# A nanobody against the helix and strand of an inositol dehydrogenase

A tryptophan sits in a loop near the end of our target chain, a bulky landmark beside a strand and a short helix. The chain is a segment of inositol 2-dehydrogenase/D-chiro-inositol 3-dehydrogenase from Novipirellula artificiosorum. Every structure and every change in binding described here comes from computation, not experiment.

Target: MGDQANAPANDKITLATIGNGKMMGGSHLPHFVNMPEIQVVAVCDVDTNRRDEAKRIVDQAYGNGDCETYVDYHDILARDDIDAVAIGTPGHWHV

Starting nanobody: QVQLVESGGGLVQPGGSLRLSCAASGIDIRDSWYGWYRQAPGKQRELVARSTDDGSAVYADSVKGRFTISRDNDKSTVYLQMNSLKPEDTAVYYCNILYRVGYTSIRRSSWGQGTQVTVSS

Co-folded model of the target and the binder:
Amino acid sequence: MGDQANAPANDKITLATIGNGKMMGGSHLPHFVNMPEIQVVAVCDVDTNRRDEAKRIVDQAYGNGDCETYVDYHDILARDDIDAVAIGTPGHWHV
Amino acid sequence: QVQLVESGGGLVQPGGSLRLSCAASGIDIRDSWYGWYRQAPGKQRELVARSTDDGSAVYADSVKGRFTISRDNDKSTVYLQMNSLKPEDTAVYYCNILYRVGYTSIRRSSWGQGTQVTVSS
């Protein structure tokens, strides 16, 4: 296809998730990894089980092991190569 | 398009003060999360201060009580007041703003080019 030779169109939005509760892990994260304009590169959670499952979802969808995990979300926010974050904390911080 | 321009850095003696400014264009900073990070040569970029939309602030332990993050919505500007500066505060300081995109939980991250702060030895 001629469109895969379009270098400016390969500027996917790099995304990290912060907080991987049941909405993020069960609905949002699987949705993000299927969006062609998004590359999920990192996941953050203080809970080891949620963090490991989030990494598994991303890596399995992409067929690799490249997703980085974080415990402290300040470390994820310090990366200058992340274009966007999706925040899964409850309460006043969602849409 | 979103642009962030930091200013107010410079050379200062230990114990001195500086006020950094981050002028934002193309976004409404009232609905944004904003913060200051810094990077010293050979080190990773680290959090200095961050504010959320509920008005609370988080500070790195090394700057608590010395630095204050604030904003002026009318001027579309975020500030970092730095008092009692130490040589360890020497770094390039970067403004970061997370602004809302659409109706989702997604926020875009924008960075300025940085401003150098040097606390003289």

Residues are numbered sequentially along each chain, without an antibody scheme.

In the starting model, CDR3 runs alongside the target's strand, with binder S105, R107 and S109 making backbone hydrogen bonds to target I87, V85 and D83. Binder Y37, L47, R50 and L98 cover the helix carrying H74, L77 and A78, and binder R45 forms a salt bridge with target D80. Each step changes the working design, meaning the best so far.

## CDR2 at the helix

Suppose someone claims that V58→S makes a better binder. Do the predictions agree? They do. The binder's valine only grazes target H74, while serine settles against it, perhaps because a small polar group suits the histidine ring. Binder W33, R50 and R107 also gain contact with target Y73, H74 and I87, respectively. S58 joins the working design.

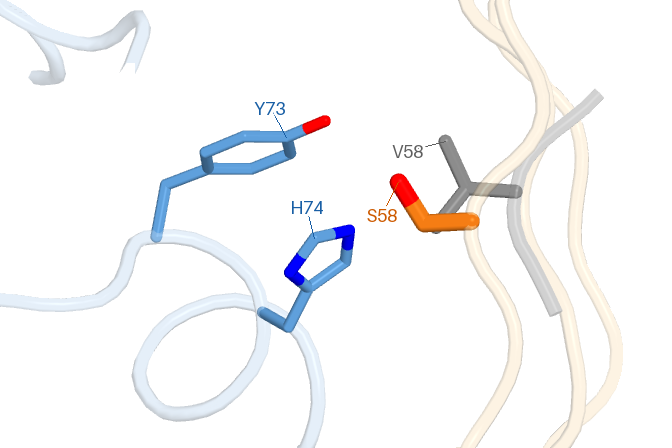
V58→S near target Y73 and H74, with the old side chain gray, the new one orange and the target's residues blue. Throughout, dashed lines are the polar contacts of just the one model drawn; the description keeps to bonds found in a majority of the models.

## CDR3 along the strand

What verdict does D28→T + T52→L + S105→P earn? Unfavourable: predicted binding goes down. Binder position 28 has no lasting contact either way, and P105 keeps the backbone bond to target I87 while adding contact with H28. But L52 gives up threonine's contact with the target's tryptophan, W93, and binder R45 and W111 lose hold of D80. No single change can be blamed.

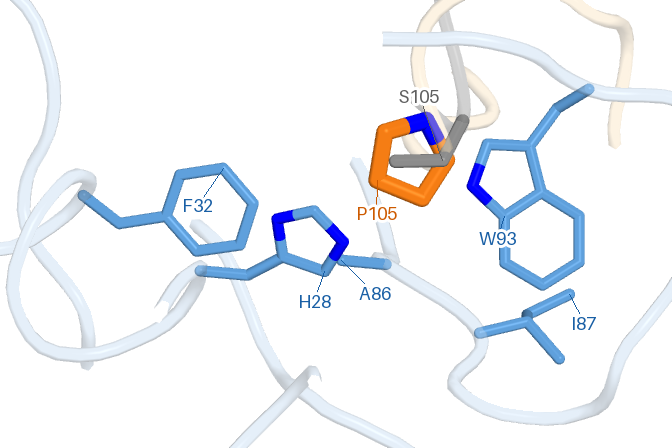
S105→P with target H28, F32, A86, I87 and W93.

Does T52→E + R107→K + S109→G compromise binding? Yes, the predicted loss is large. The old residues touch target W93 and pair with V85 and D83, but the variant cannot be placed reliably. Flexible glycine may loosen the pairing, or glutamate may sit poorly near an aromatic ring.

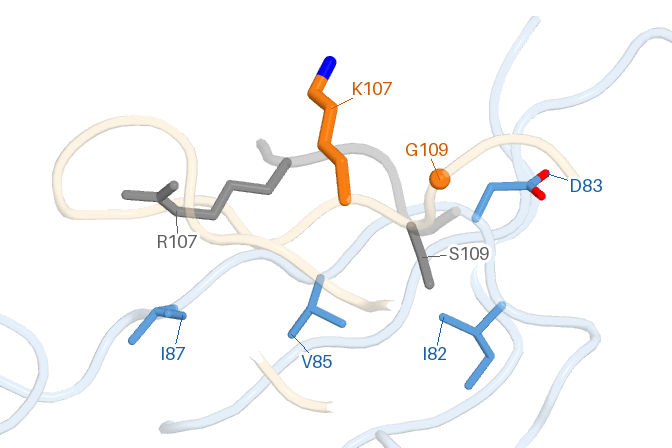
R107→K + S109→G with target I82, D83, V85 and I87.

How does S105→N + I106→V alter the interaction? It is predicted to enhance it. N105 preserves the backbone bond to target I87, and V106 keeps the contact with F32 while adding A86. Valine favours strands and, being smaller, may nestle closer, though either change could be responsible. Both are carried forward.

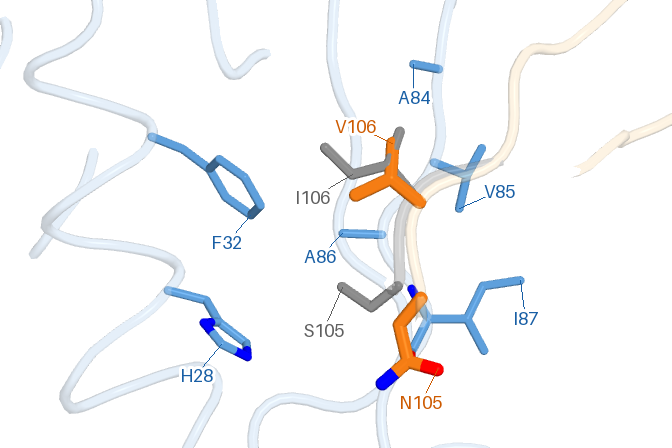
S105→N + I106→V with target H28, F32 and A84 through I87.

## CDR1 and the strand's neighbours

Does W33→Y + R107→Y + R108→L improve binding? No, it is roughly neutral in the model. Binder W33 spans target Y73, L77, I87 and W93, whereas tyrosine retains only W93. Y107 preserves arginine's contacts with V85 and I87, but L108 drops a hydrogen bond to the D83 backbone. Binder D53 gains W93 as S58 leaves H74. The contacts do not explain why these losses cost so little, and the working design stays.

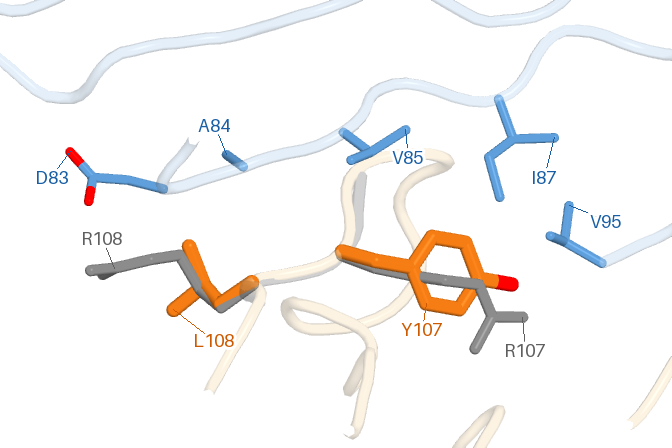
R107→Y + R108→L with target D83, A84, V85 and I87.

Would you agree that W33→D + R107→A + S109→P binds better? The prediction disagrees: it is far worse. D33 trades broad hydrophobic contact for a hydrogen bond to target H92, and A107 touches W93 instead of I87. P109 loses the backbone bond to D83, plausibly because proline has no amide hydrogen to donate. The binder's R45 salt bridge and S58's hold on H74 also disappear.

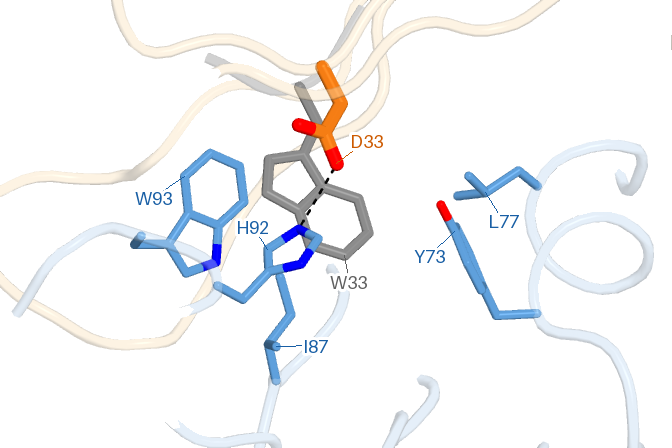
W33→D with target Y73, L77, I87, H92 and W93.

## CDR2 and CDR3 together

How would you judge T52→L + R107→Y? Unfavourably, since modelled binding falls. Binder position 52 merely brushes the target, at Y73 before and W93 after, and Y107 keeps the strand contacts. The visible damage is at target H74, which loses hydrogen bonds from binder Y37 and S58.

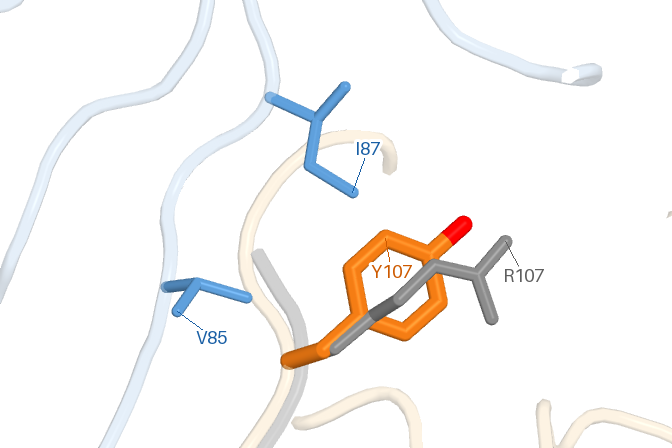
R107→Y with target V85 and I87.

Is binding compromised by R50→W + T52→L + N105→L? Yes, severely, according to the prediction. The binder shifts, and L105 pairs with target V85 where asparagine pairs with I87. W50 keeps L77 but loses H74, while L52 stays marginal. Despite new contacts elsewhere, binder L98 leaves L77 and V106 leaves A86. The added bulk may push the strands out of register.

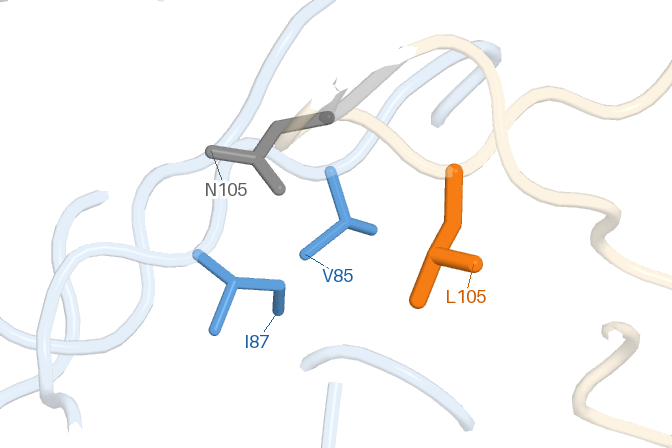
N105→L with target V85 and I87, the old binder laid onto the new pose.

## The edge of the strand

What does R107→Q + R108→G + S109→G do to the interaction? It is predicted to diminish it greatly. The old residues hydrogen-bond to the backbone of target V85 and D83, while the variant finds no dependable placement. Adjacent glycines probably make this stretch too floppy to pair well.

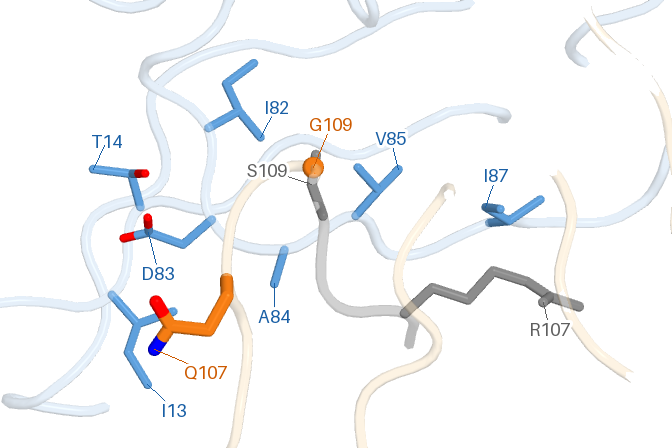
R107→Q + S109→G with target I82 through V85 and I87, the variant laid onto the earlier design's pose.

Does R107→Y alone improve binding? No, predicted binding is about level, so it is not adopted. Like arginine, tyrosine keeps the backbone bond to target V85 and lies against I87, suggesting that the positive charge is dispensable. Binder W33 loses L77 and S58 loses H74 at no evident cost. This also points to T52→L as the likely liability in their earlier pairing.

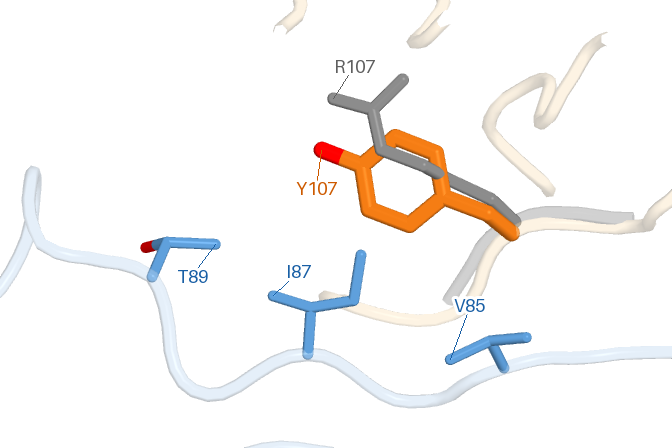
R107→Y with target V85, I87 and T89.

Is it fair to call W33→S + S109→W the better binder? No, it is predicted to be much worse, and its position on the target is uncertain. Serine removes the ring spanning target Y73, L77, I87 and W93, while tryptophan adds bulk where binder S109 pairs with D83. A hollow at one spot or crowding at the other could explain it.

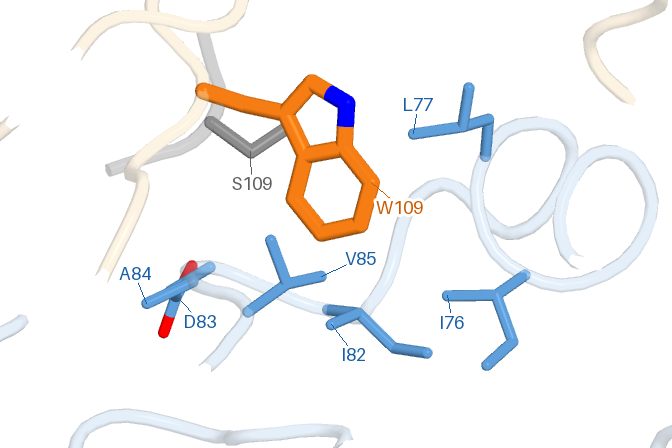
S109→W with target I76, L77 and I82 through V85.

What is the verdict on N105→L alone? Strongly unfavourable: computed binding drops sharply. Asparagine pairs with the backbone of target I87, but with leucine no trustworthy complex emerges. Since serine and asparagine both fit, this spot seems to prefer a small polar side chain. Leucine here could by itself account for the earlier loss alongside R50→W + T52→L.

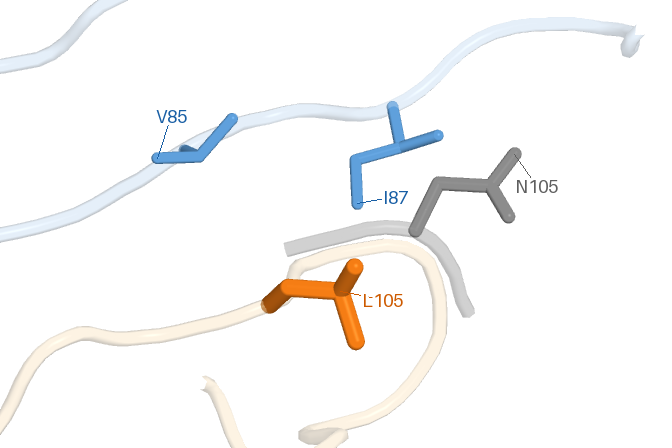
N105→L with target V85 and I87, the variant laid onto the earlier design's pose.

Does R107→T compromise binding? Yes, the model has it binding more weakly. Threonine keeps the backbone bond to target V85, adds another hydrogen bond there and touches W93, but no longer covers I87. Binder W33 and S58 lose the same contacts as with tyrosine, so the missing cover over I87 is the likelier cause. An extra hydrogen bond need not repay lost hydrophobic contact.

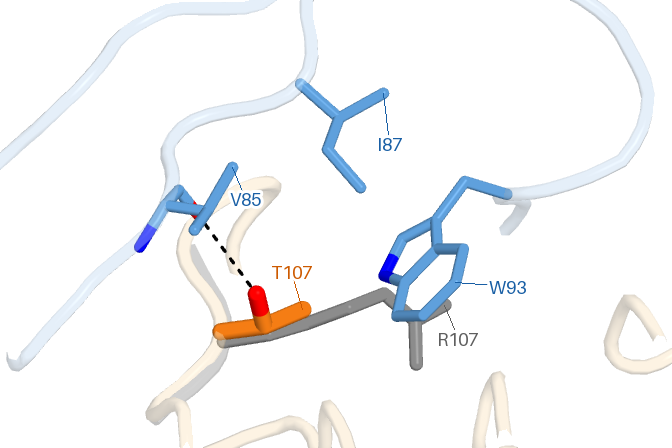
R107→T with target V85, I87 and W93.

How is the interaction affected by L98→I + N105→L + R108→Y? The prediction is a steep decline, with no convincing bound arrangement. The original residues contact target L77, I87 and D83, respectively. Because N105→L is so damaging alone, we learn little about its companions.

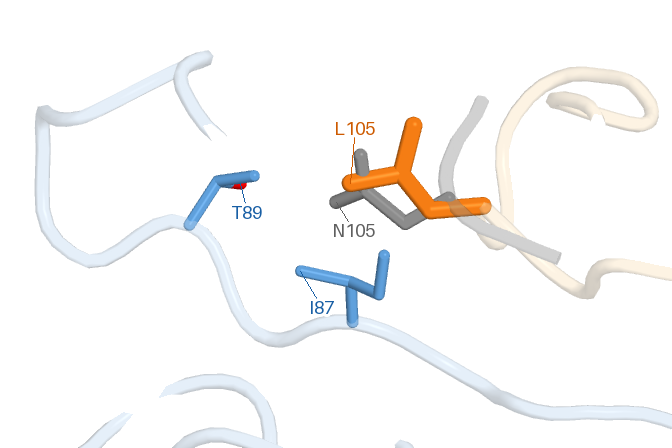
N105→L with target I87 and T89.

## Between helix and strand

Does W33→V + R108→N improve binding? No, it makes predicted binding far worse. Valine only skims target W93, abandoning Y73, L77 and I87. N108 loses the hydrogen bond to D83, and binder S58 leaves H74. Those last losses also occur in the neutral variant carrying Y33 and L108, so the missing aromatic ring is the main suspect.

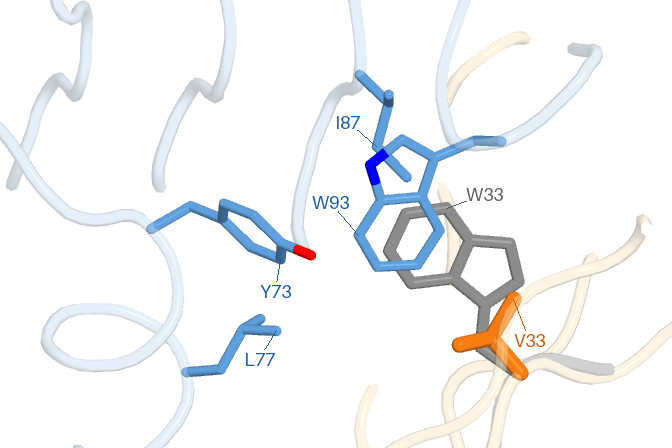
W33→V with target Y73, L77, I87 and W93.

Would you accept the claim that R50→L + R107→Y + R108→I binds better? The predictions support it. L50 exchanges target H74 for Y73 and keeps L77, putting a hydrophobic side chain against hydrophobic neighbours. Y107 holds V85 and I87, while I108 gives up the bond to D83 and makes only glancing contact. Binder Y37 and S58 lose their links to H74. As R107→Y is neutral alone, the gain plausibly involves L50 or I108, but neither is isolated. All three are kept.

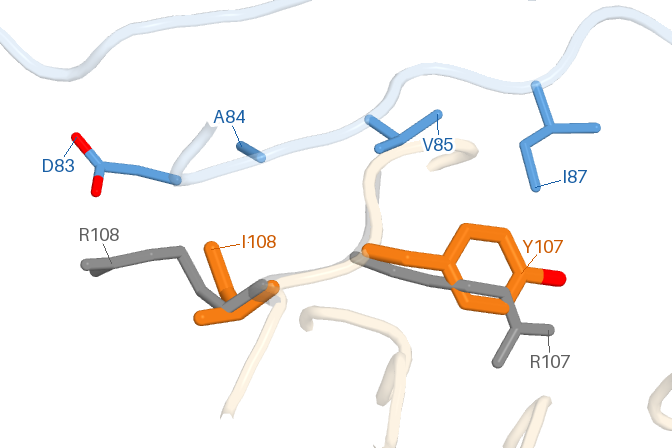
R107→Y + R108→I with target D83, A84, V85 and I87.

## The whole interface

The best design carries R50→L + V58→S + S105→N + I106→V + R107→Y + R108→I. It is predicted to bind far better than the start, with a confidently modelled interface.

Final nanobody: QVQLVESGGGLVQPGGSLRLSCAASGIDIRDSWYGWYRQAPGKQRELVALSTDDGSASYADSVKGRFTISRDNDKSTVYLQMNSLKPEDTAVYYCNILYRVGYTNVYISSWGQGTQVTVSS

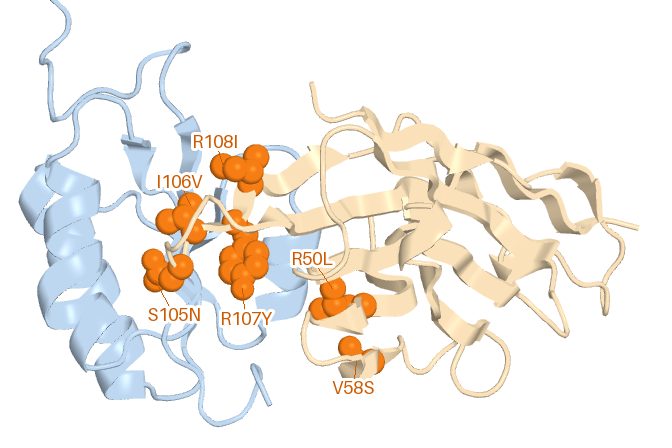
The final complex, with the target pale blue, the binder pale orange and the side chains that differ from the start as orange spheres.

The predictions favour a CDR3 that pairs backbone to backbone with target I87, V85 and D83. Along it, they favour small polar asparagine at binder 105, valine at 106 against target F32, and tyrosine or arginine at 107 to cover I87. Position 108 can be hydrophobic. Serine is the safe choice at 109, although its replacements appear only in combinations.

Toward the helix, they favour a large aromatic at binder 33 spanning target Y73, L77 and I87, with Y37, L50 and L98 around L77 and L47 against H74. Binder R45 supplies the charge opposite target D80, with W111 alongside. Serine is preferred to valine at 58, though its H74 contact does not persist.

The clearest things to avoid are leucine at binder 105 and threonine at 107. With less certainty, the predictions also argue against leucine at 52, small residues at 33, and glycine, proline or great bulk at 109.